# Tuning a nanobody against dephospho-CoA kinase

The starting design is a nanobody modelled against dephospho-CoA kinase from Bacteroidota, with all three CDR loops touching the target. Nothing here was measured: every structure and outcome is a computational prediction.

Target sequence: MNVIGITGTLGAGKGTIVDLLKEEYNYKHYSVRDYLIGVIQERGMEVNRDSMTIVANELRSNNSPSFITDELYNKAIKNNVNCIIESIRTPGEIDSLRAKGSFYLFAVDADSNIRYNRIQIRKSSTDNVDYNTFIANEEREMNTNDPNKQNLAKCISKADFVFNNNGDLDELNNKVRAVISNINK

Starting nanobody: QVQLQESGGGLVQAGGSLRLSCAASEHTYSIYRVGWFRQAPGKEREFVAAIDTSQGVTYYADSVKGRFTISRDNAKRTQYLQMSSLKPEDTAVYYCAADREDSEDPENDGYYYWGQGTQVTVSS

Predicted starting complex, target first:
Amino acid sequence: MNVIGITGTLGAGKGTIVDLLKEEYNYKHYSVRDYLIGVIQERGMEVNRDSMTIVANELRSNNSPSFITDELYNKAIKNNVNCIIESIRTPGEIDSLRAKGSFYLFAVDADSNIRYNRIQIRKSSTDNVDYNTFIANEEREMNTNDPNKQNLAKCISKADFVFNNNGDLDELNNKVRAVISNINK
Amino acid sequence: QVQLQESGGGLVQAGGSLRLSCAASEHTYSIYRVGWFRQAPGKEREFVAAIDTSQGVTYYADSVKGRFTISRDNAKRTQYLQMSSLKPEDTAVYYCAADREDSEDPENDGYYYWGQGTQVTVSS
Repeated sequence: MNVIGITGTLGAGKGTIVDLLKEEYNYKHYSVRDYLIGVIQERGMEVNRDSMTIVANELRSNNSPSFITDELYNKAIKNNVNCIIESIRTPGEIDSLRAKGSFYLFAVDADSNIRYNRIQIRKSSTDNVDYNTFIANEEREMNTNDPNKQNLAKCISKADFVFNNNGDLDELNNKVRAVISNINK
Repeated sequence: QVQLQESGGGLVQAGGSLRLSCAASEHTYSIYRVGWFRQAPGKEREFVAAIDTSQGVTYYADSVKGRFTISRDNAKRTQYLQMSSLKPEDTAVYYCAADREDSEDPENDGYYYWGQGTQVTVSS
């Protein structure tokens, strides 16, 4: 049984790796978002933007920053199937998951200009995020040491496999297939 | 890349109904949530509705609750927005959007894949 965590920069192709693992290798997908929806429904609350935020903050503050991913790991082990845990966003989550047993971290990255061009960001007719703003926002997220915030640079440095997706979709998929083949031996 | 294409827009009288469709061009991809947004002339784009692909949970803006219904046919990778009791203030370009970043916020961020939009015009 393989447990794969997914991390990576915005627009790098995390969803592509998830697609491949689900469609070609029958991996089961465990999502922080789906977990939160389940908790909200179990509490008899309406699922909306407010309840998603409140419950996520409560669970992480009352237990640990890695609590939700830890719970997903426990569910995955109970089901005993190859699985994906998405999204891994902090070094604390990685450290916690590695301490539990079998776990591989996949990271996806690409050059900033390539990622910017891949993202179709539209919020309004005047809402074009320029390249410099995109880079500035990402730098803030990647370099924080706060364990409750995203730290993509540190997560990527902890990855077992890093995929640089500067090419097309087939190139990324072929690199992932090679890694999965080696893991399954 | 994911390519989304809307259809079903048009002109309708107030009180009428329309059904919008949005189809994805690629056969294999994970979409965690699909949504509809709209933009009237001179206004900012606003959230209309969304549906999670895994659990089918739906989200609606207050202005459309009870009048609009979002649904998805996972086998066809197509989502629908059934609009009923239409009002002139519903006149806008309607955009289909896809969340492939597993965002925890259902109304914002994570919708980076957008269609070209379809015009809905509701006459008095």

Numbering runs sequentially along each chain, not by an antibody scheme. CDR1 sits against target Asp19, His29, Arg33 and Glu86, while CDR2 reaches target Asp34, Ile37, Val47 and Asn48. The acidic CDR3 forms salt bridges with target Lys14, Arg33, Arg49 and Arg60, and its Tyr112 rests on target Leu10 and Ile119.

Each mutant is built on, and compared with, the best design so far, called the template. Residues belong to the nanobody unless marked as the target's.

## p.Arg100Glu

The call on p.Arg100Glu is neutral for predicted binding, so the template stays. In CDR3, Arg100 forms a salt bridge with target Asp19 and a hydrogen bond to the backbone of target Gly15. Glutamate only grazes target Gly13 and Lys14, suggesting that the arginine's contacts are dispensable.

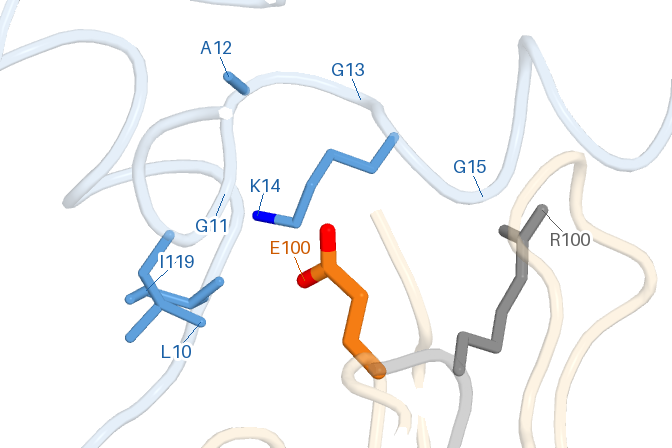
p.Arg100Glu near target Gly13, Lys14 and Gly15, with the old side chain gray, the new one orange and target residues blue. Here and below, any dashes link polar atoms that lie close in one sampled model; some don't hold up in repeat predictions, and the text doesn't count them.

## p.Tyr59His + p.Arg100Phe + p.Asp102Ser

Per the model, p.Tyr59His + p.Arg100Phe + p.Asp102Ser probably impairs recognition severely, and it is dropped. No reliable placement emerges. In the template, CDR2's Tyr59 lies against target Val47 and Asn48, and CDR3's Asp102 pairs with target Arg33. Serine cannot supply that charge, though any of the substitutions could be responsible.

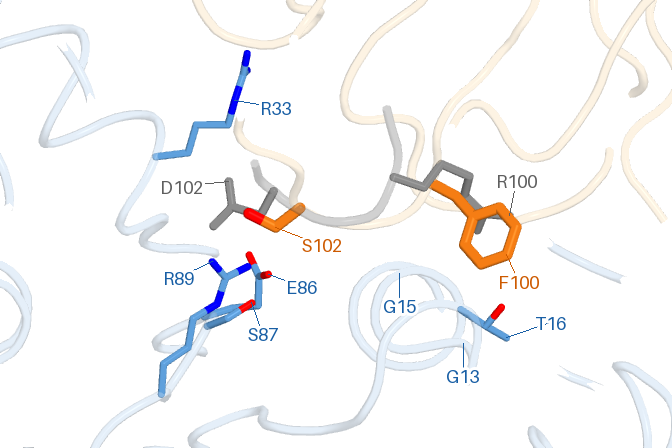
p.Asp102Ser and p.Arg100Phe with target Gly15, Arg33 and Glu86.

## p.Arg33Tyr

Here p.Arg33Tyr raises predicted binding and becomes the template. The nanobody's Arg33, in CDR1, presses against the target's own Arg33, putting positive charges side by side. Tyrosine keeps the packing, and relief from repulsion is the likely benefit. Other contacts reshuffle, with Ser30 gaining a hydrogen bond to target Lys22 and Tyr32 losing its bond to target Glu86.

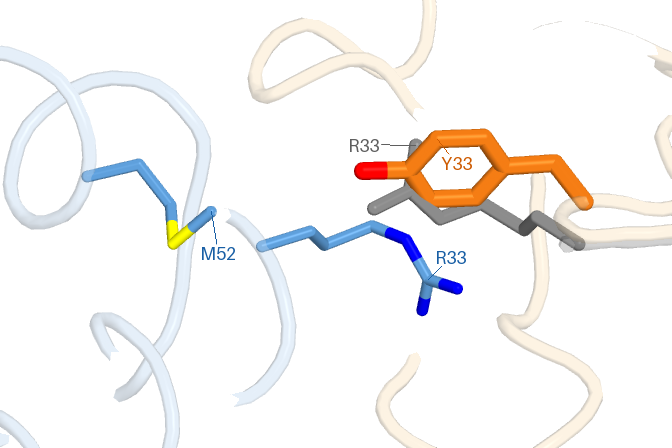
p.Arg33Tyr beside target Arg33 and Met52.

## p.Tyr29Phe

In the prediction, p.Tyr29Phe seems to hurt binding, and it is set aside. This CDR1 substitution removes only a hydroxyl. Both rings just brush target Asp19, so the contacts do not explain the loss.

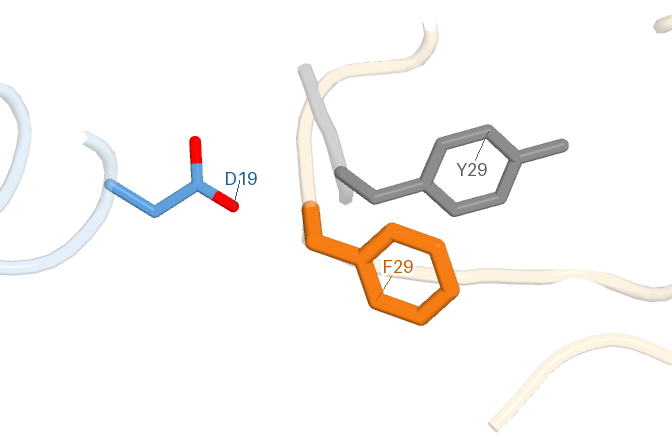
p.Tyr29Phe near target Asp19.

## p.Tyr29Asn + p.Gln55Arg + p.Tyr112Asp

The mutant p.Tyr29Asn + p.Gln55Arg + p.Tyr112Asp gives a predicted affinity loss and is not kept. Asn29 gains hydrogen bonds to target Lys22 and Glu23. In CDR2, Arg55 retains glutamine's packing on target Ile37 and adds a salt bridge to target Asp34. However, Asp112 makes no lasting contact, whereas the template's tyrosine reaches target Gly11 and Arg122. That loss may outweigh the gains.

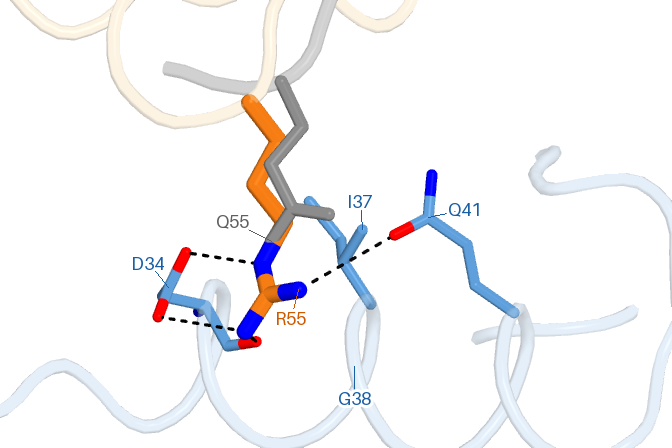
p.Gln55Arg with target Asp34, Ile37 and Gln41.

## p.Ser30Gly

For p.Ser30Gly, the predicted effect on binding is unfavorable, and serine stays. This CDR1 side chain hydrogen-bonds to target Asp19 and Lys22. Glycine keeps only the backbone bond to target Asp19, so the missing hydroxyl, perhaps with added loop flexibility, is a plausible cause.

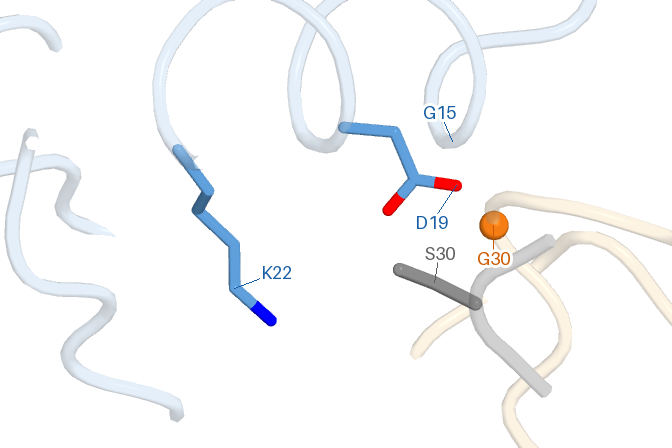
p.Ser30Gly with target Gly15, Asp19 and Lys22.

## p.Ser30Lys + p.Tyr59Arg + p.Asp102Thr

The model suggests that p.Ser30Lys + p.Tyr59Arg + p.Asp102Thr greatly weakens recognition, so the template stands. The complex cannot be placed with confidence. Lys30 puts a long cation where serine bonded to target Lys22, Arg59 replaces the ring against target Val47 and Asn48, and Thr102 lacks the charge to pair with target Arg33. Their effects cannot be separated.

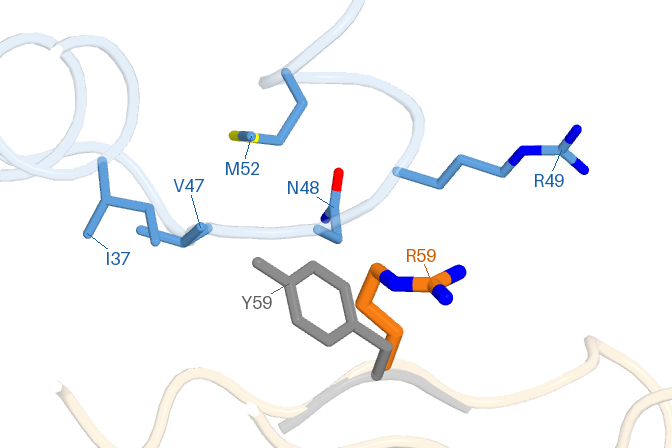
p.Tyr59Arg, laid onto the earlier design's pose, with target Val47, Asn48 and Arg49.

## p.Tyr33Arg + p.Gln55Glu + p.Ser103Asp

Here p.Tyr33Arg + p.Gln55Glu + p.Ser103Asp sharply lowers predicted binding and is discarded. No dependable binding mode is found. Restoring Arg33 presumably revives the repulsion with target Arg33, but the starting design docked despite it, so the new acids probably contribute. Glu55 could repel target Asp34, while Asp103 replaces a CDR3 serine that only skims target Arg33.

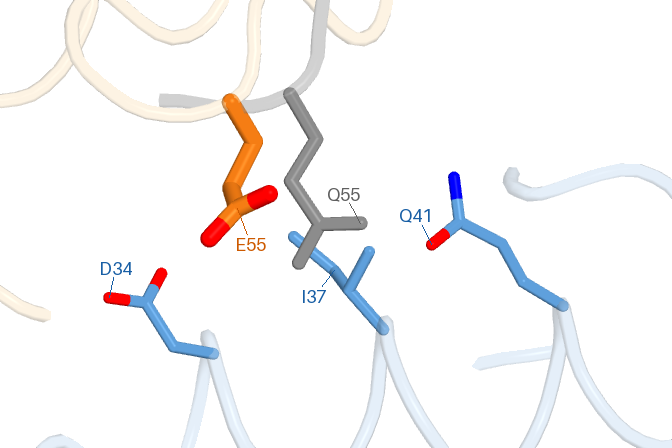
p.Gln55Glu with target Asp34, Ile37 and Gln41.

## p.Tyr32Asp

As modelled, p.Tyr32Asp appears to harm binding, and tyrosine stays. This CDR1 ring packs against target His29 and Arg33 and hydrogen-bonds to the histidine. Aspartate gains a salt bridge to target Arg33 but loses the histidine, and Asp52 loses its own bridge to that arginine. The ring's broader coverage seems worth more than the charge.

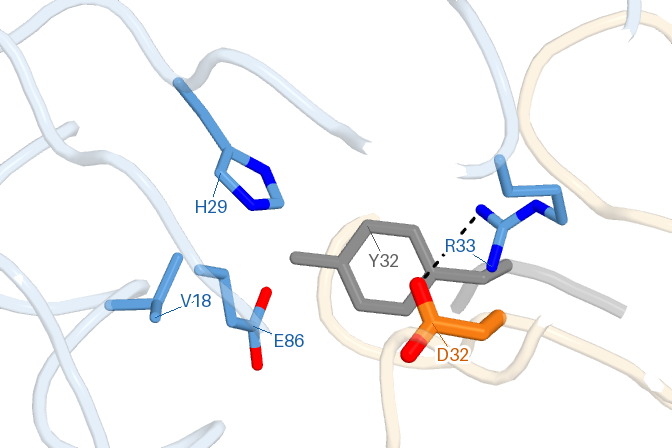
p.Tyr32Asp with target His29, Arg33 and Glu86.

## p.Tyr29Asn + p.Arg100Glu + p.Tyr112Leu

The mutant p.Tyr29Asn + p.Arg100Glu + p.Tyr112Leu brings a predicted affinity gain and becomes the template. Asn29 hydrogen-bonds to target Asp19 and Glu23 and leans on target Lys22. Glu100 gives up the arginine's bonds and makes little contact. Leu112 trades target Gly11 and Arg122 for target Leu10 and Ile119, a hydrophobic patch that suits an aliphatic side chain. This mutant alone cannot apportion the credit.

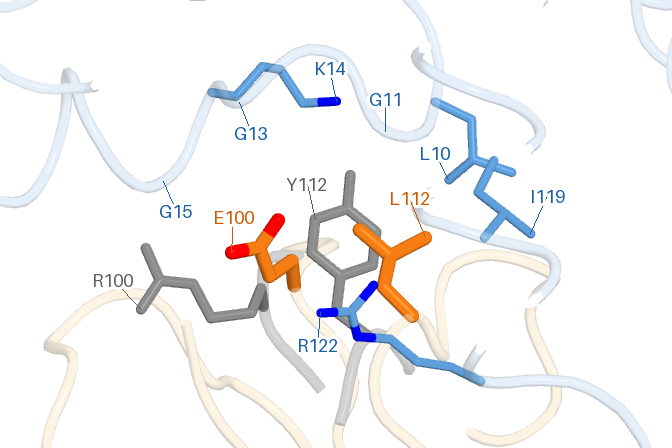
p.Tyr112Leu and p.Arg100Glu with target Leu10, Gly15, Ile119 and Arg122.

## p.Tyr33Thr

The verdict on p.Tyr33Thr is unfavorable for predicted binding, leaving the template unchanged. Threonine hydrogen-bonds to target Arg33 in place of the ring's packing, while Tyr32 loses its packing and Asp102 its salt bridge with that arginine. Being uncharged is apparently not enough: the ring may also hold the target side chain in a useful position.

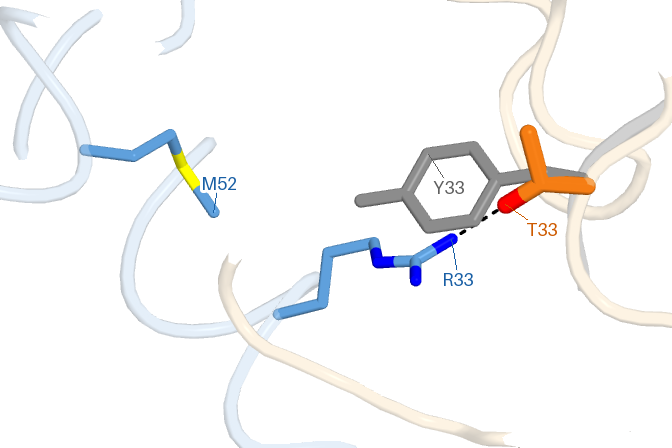
p.Tyr33Thr beside target Arg33 and Met52.

## p.Asn29Tyr

According to the model, p.Asn29Tyr probably leaves recognition intact, and the template keeps Asn29. Tyrosine retains the backbone bond to target Asp19 but loses target Lys22 and Glu23. The earlier gain therefore seems to come from positions 100 and 112. Since Glu100 was neutral alone, Leu112 is the likelier source, although it is never tested by itself.

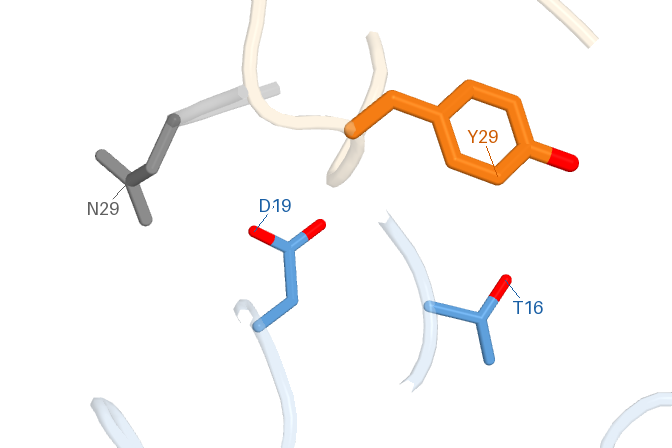
p.Asn29Tyr near target Thr16 and Asp19, with the old binder laid onto the new pose.

## p.Ser30Met + p.Tyr59Trp + p.Glu104Gly

Here p.Ser30Met + p.Tyr59Trp + p.Glu104Gly cuts predicted binding steeply and is rejected. Its placement is too uncertain to read contacts from. Methionine lacks the hydroxyl that bonds to target Gly15 and Asp19, and tryptophan adds bulk at target Asn48. Glycine removes CDR3's salt bridge to target Arg60 and its packing on target Leu36. Any of these could matter.

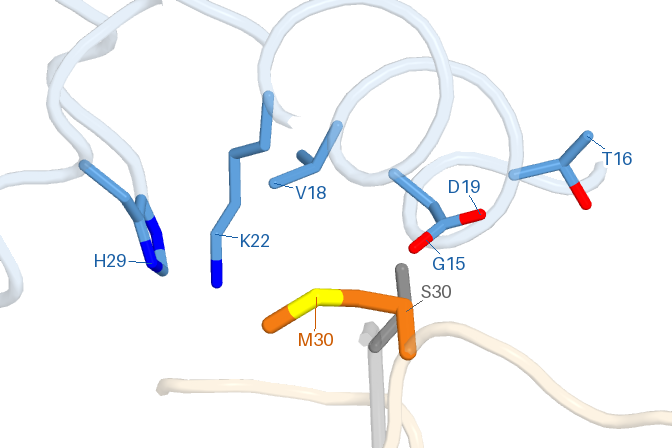
p.Ser30Met with target Gly15, Asp19 and Lys22.

## p.Asp102Glu + p.Asp109His + p.Leu112Gly

In the model, p.Asp102Glu + p.Asp109His + p.Leu112Gly seems to damage binding badly, and it goes no further. The nanobody shifts on the target. Glu102 still bonds to target Ser31 and Ser87 but loses target His29 and the salt bridge to target Arg33. CDR3 position 109 has little contact either way, and Gly112 scarcely reaches target Leu10 and Ile119. Both the longer acid and the lost leucine are suspects.

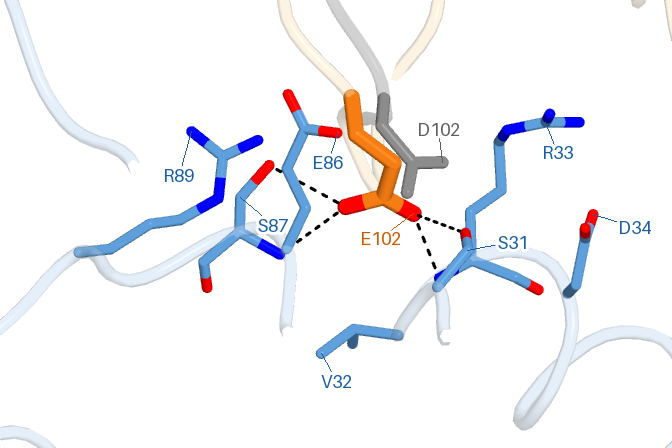
p.Asp102Glu with target Ser31, Arg33, Glu86 and Ser87.

## p.Asp52Gln + p.Glu104Leu + p.Pro106Leu

The mutant p.Asp52Gln + p.Glu104Leu + p.Pro106Leu shows a large predicted affinity loss and is not adopted. It finds no convincing position. In CDR2, Gln52 should ease repulsion with target Asp34. But Leu104 cannot pair with target Arg60, and Leu106 replaces a proline that rests on target Arg49 and may stiffen CDR3.

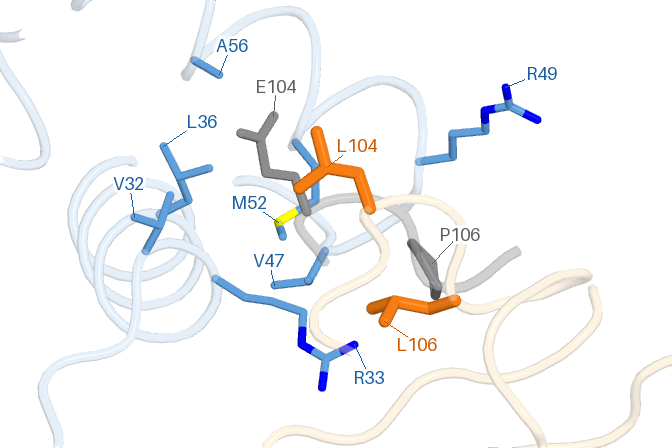
p.Glu104Leu and p.Pro106Leu with target Leu36, Arg49 and Ala56.

## p.Thr28Tyr + p.Gln55His + p.Tyr113Asp

The call on p.Thr28Tyr + p.Gln55His + p.Tyr113Asp is unfavorable for predicted binding, and the template holds. In CDR1, Tyr28 loses threonine's hydrogen bond to target Asp19. His55 keeps target Ile37 and adds a bond to target Asp34, while Asp113 in CDR3 swaps ring packing on target Arg122 for a salt bridge. The new polar contacts apparently fail to compensate.

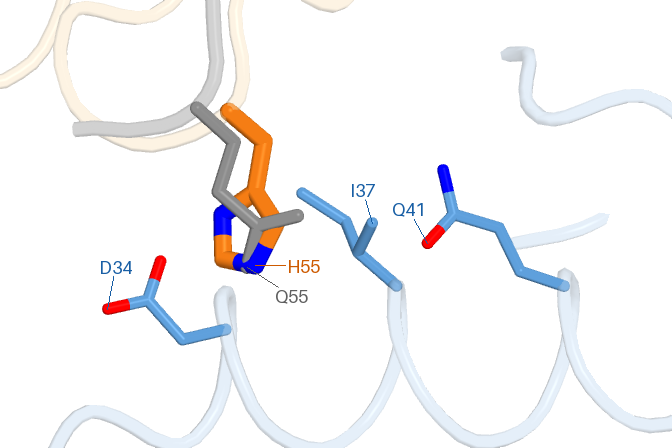
p.Gln55His with target Asp34, Ile37 and Gln41.

## What this target wants

The best design carries p.Tyr29Asn + p.Arg33Tyr + p.Arg100Glu + p.Tyr112Leu. It is predicted to bind far better than the start, with moderate confidence in the modelled interface.

Final nanobody: QVQLQESGGGLVQAGGSLRLSCAASEHTNSIYYVGWFRQAPGKEREFVAAIDTSQGVTYYADSVKGRFTISRDNAKRTQYLQMSSLKPEDTAVYYCAADEEDSEDPENDGYLYWGQGTQVTVSS

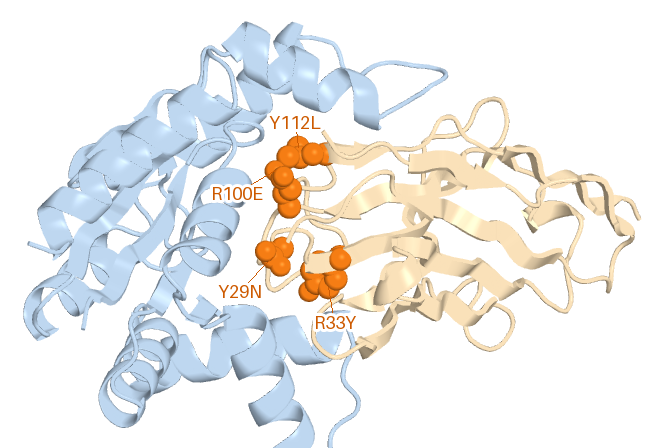
The final complex, with the target pale blue, the nanobody pale orange and side chains that differ from the start as orange spheres.

The predictions favor tyrosines at nanobody positions 32 and 33 around target Arg33, and serine at 30 beside target Asp19. Single substitutions support each choice. Less directly, they favor leucine at 112 against target Leu10 and Ile119.

They also favor keeping CDR3 acidic, with Asp102 facing target Arg33, Glu104 facing target Arg60, and Asp105 and Glu107 facing target Arg49. Every mutant altering Asp102, Glu104 or CDR2's Tyr59 fares far worse, though always with other substitutions present. Position 100 accepts arginine or glutamate, and position 29 accepts asparagine or tyrosine, although phenylalanine does worse than tyrosine.

The predictions argue against a positive charge facing target Arg33, against shrinking the side chains at 30, 32 or 33, and probably against giving up the packing at 112. A new salt bridge is no guarantee of improvement, particularly when it costs an aromatic contact.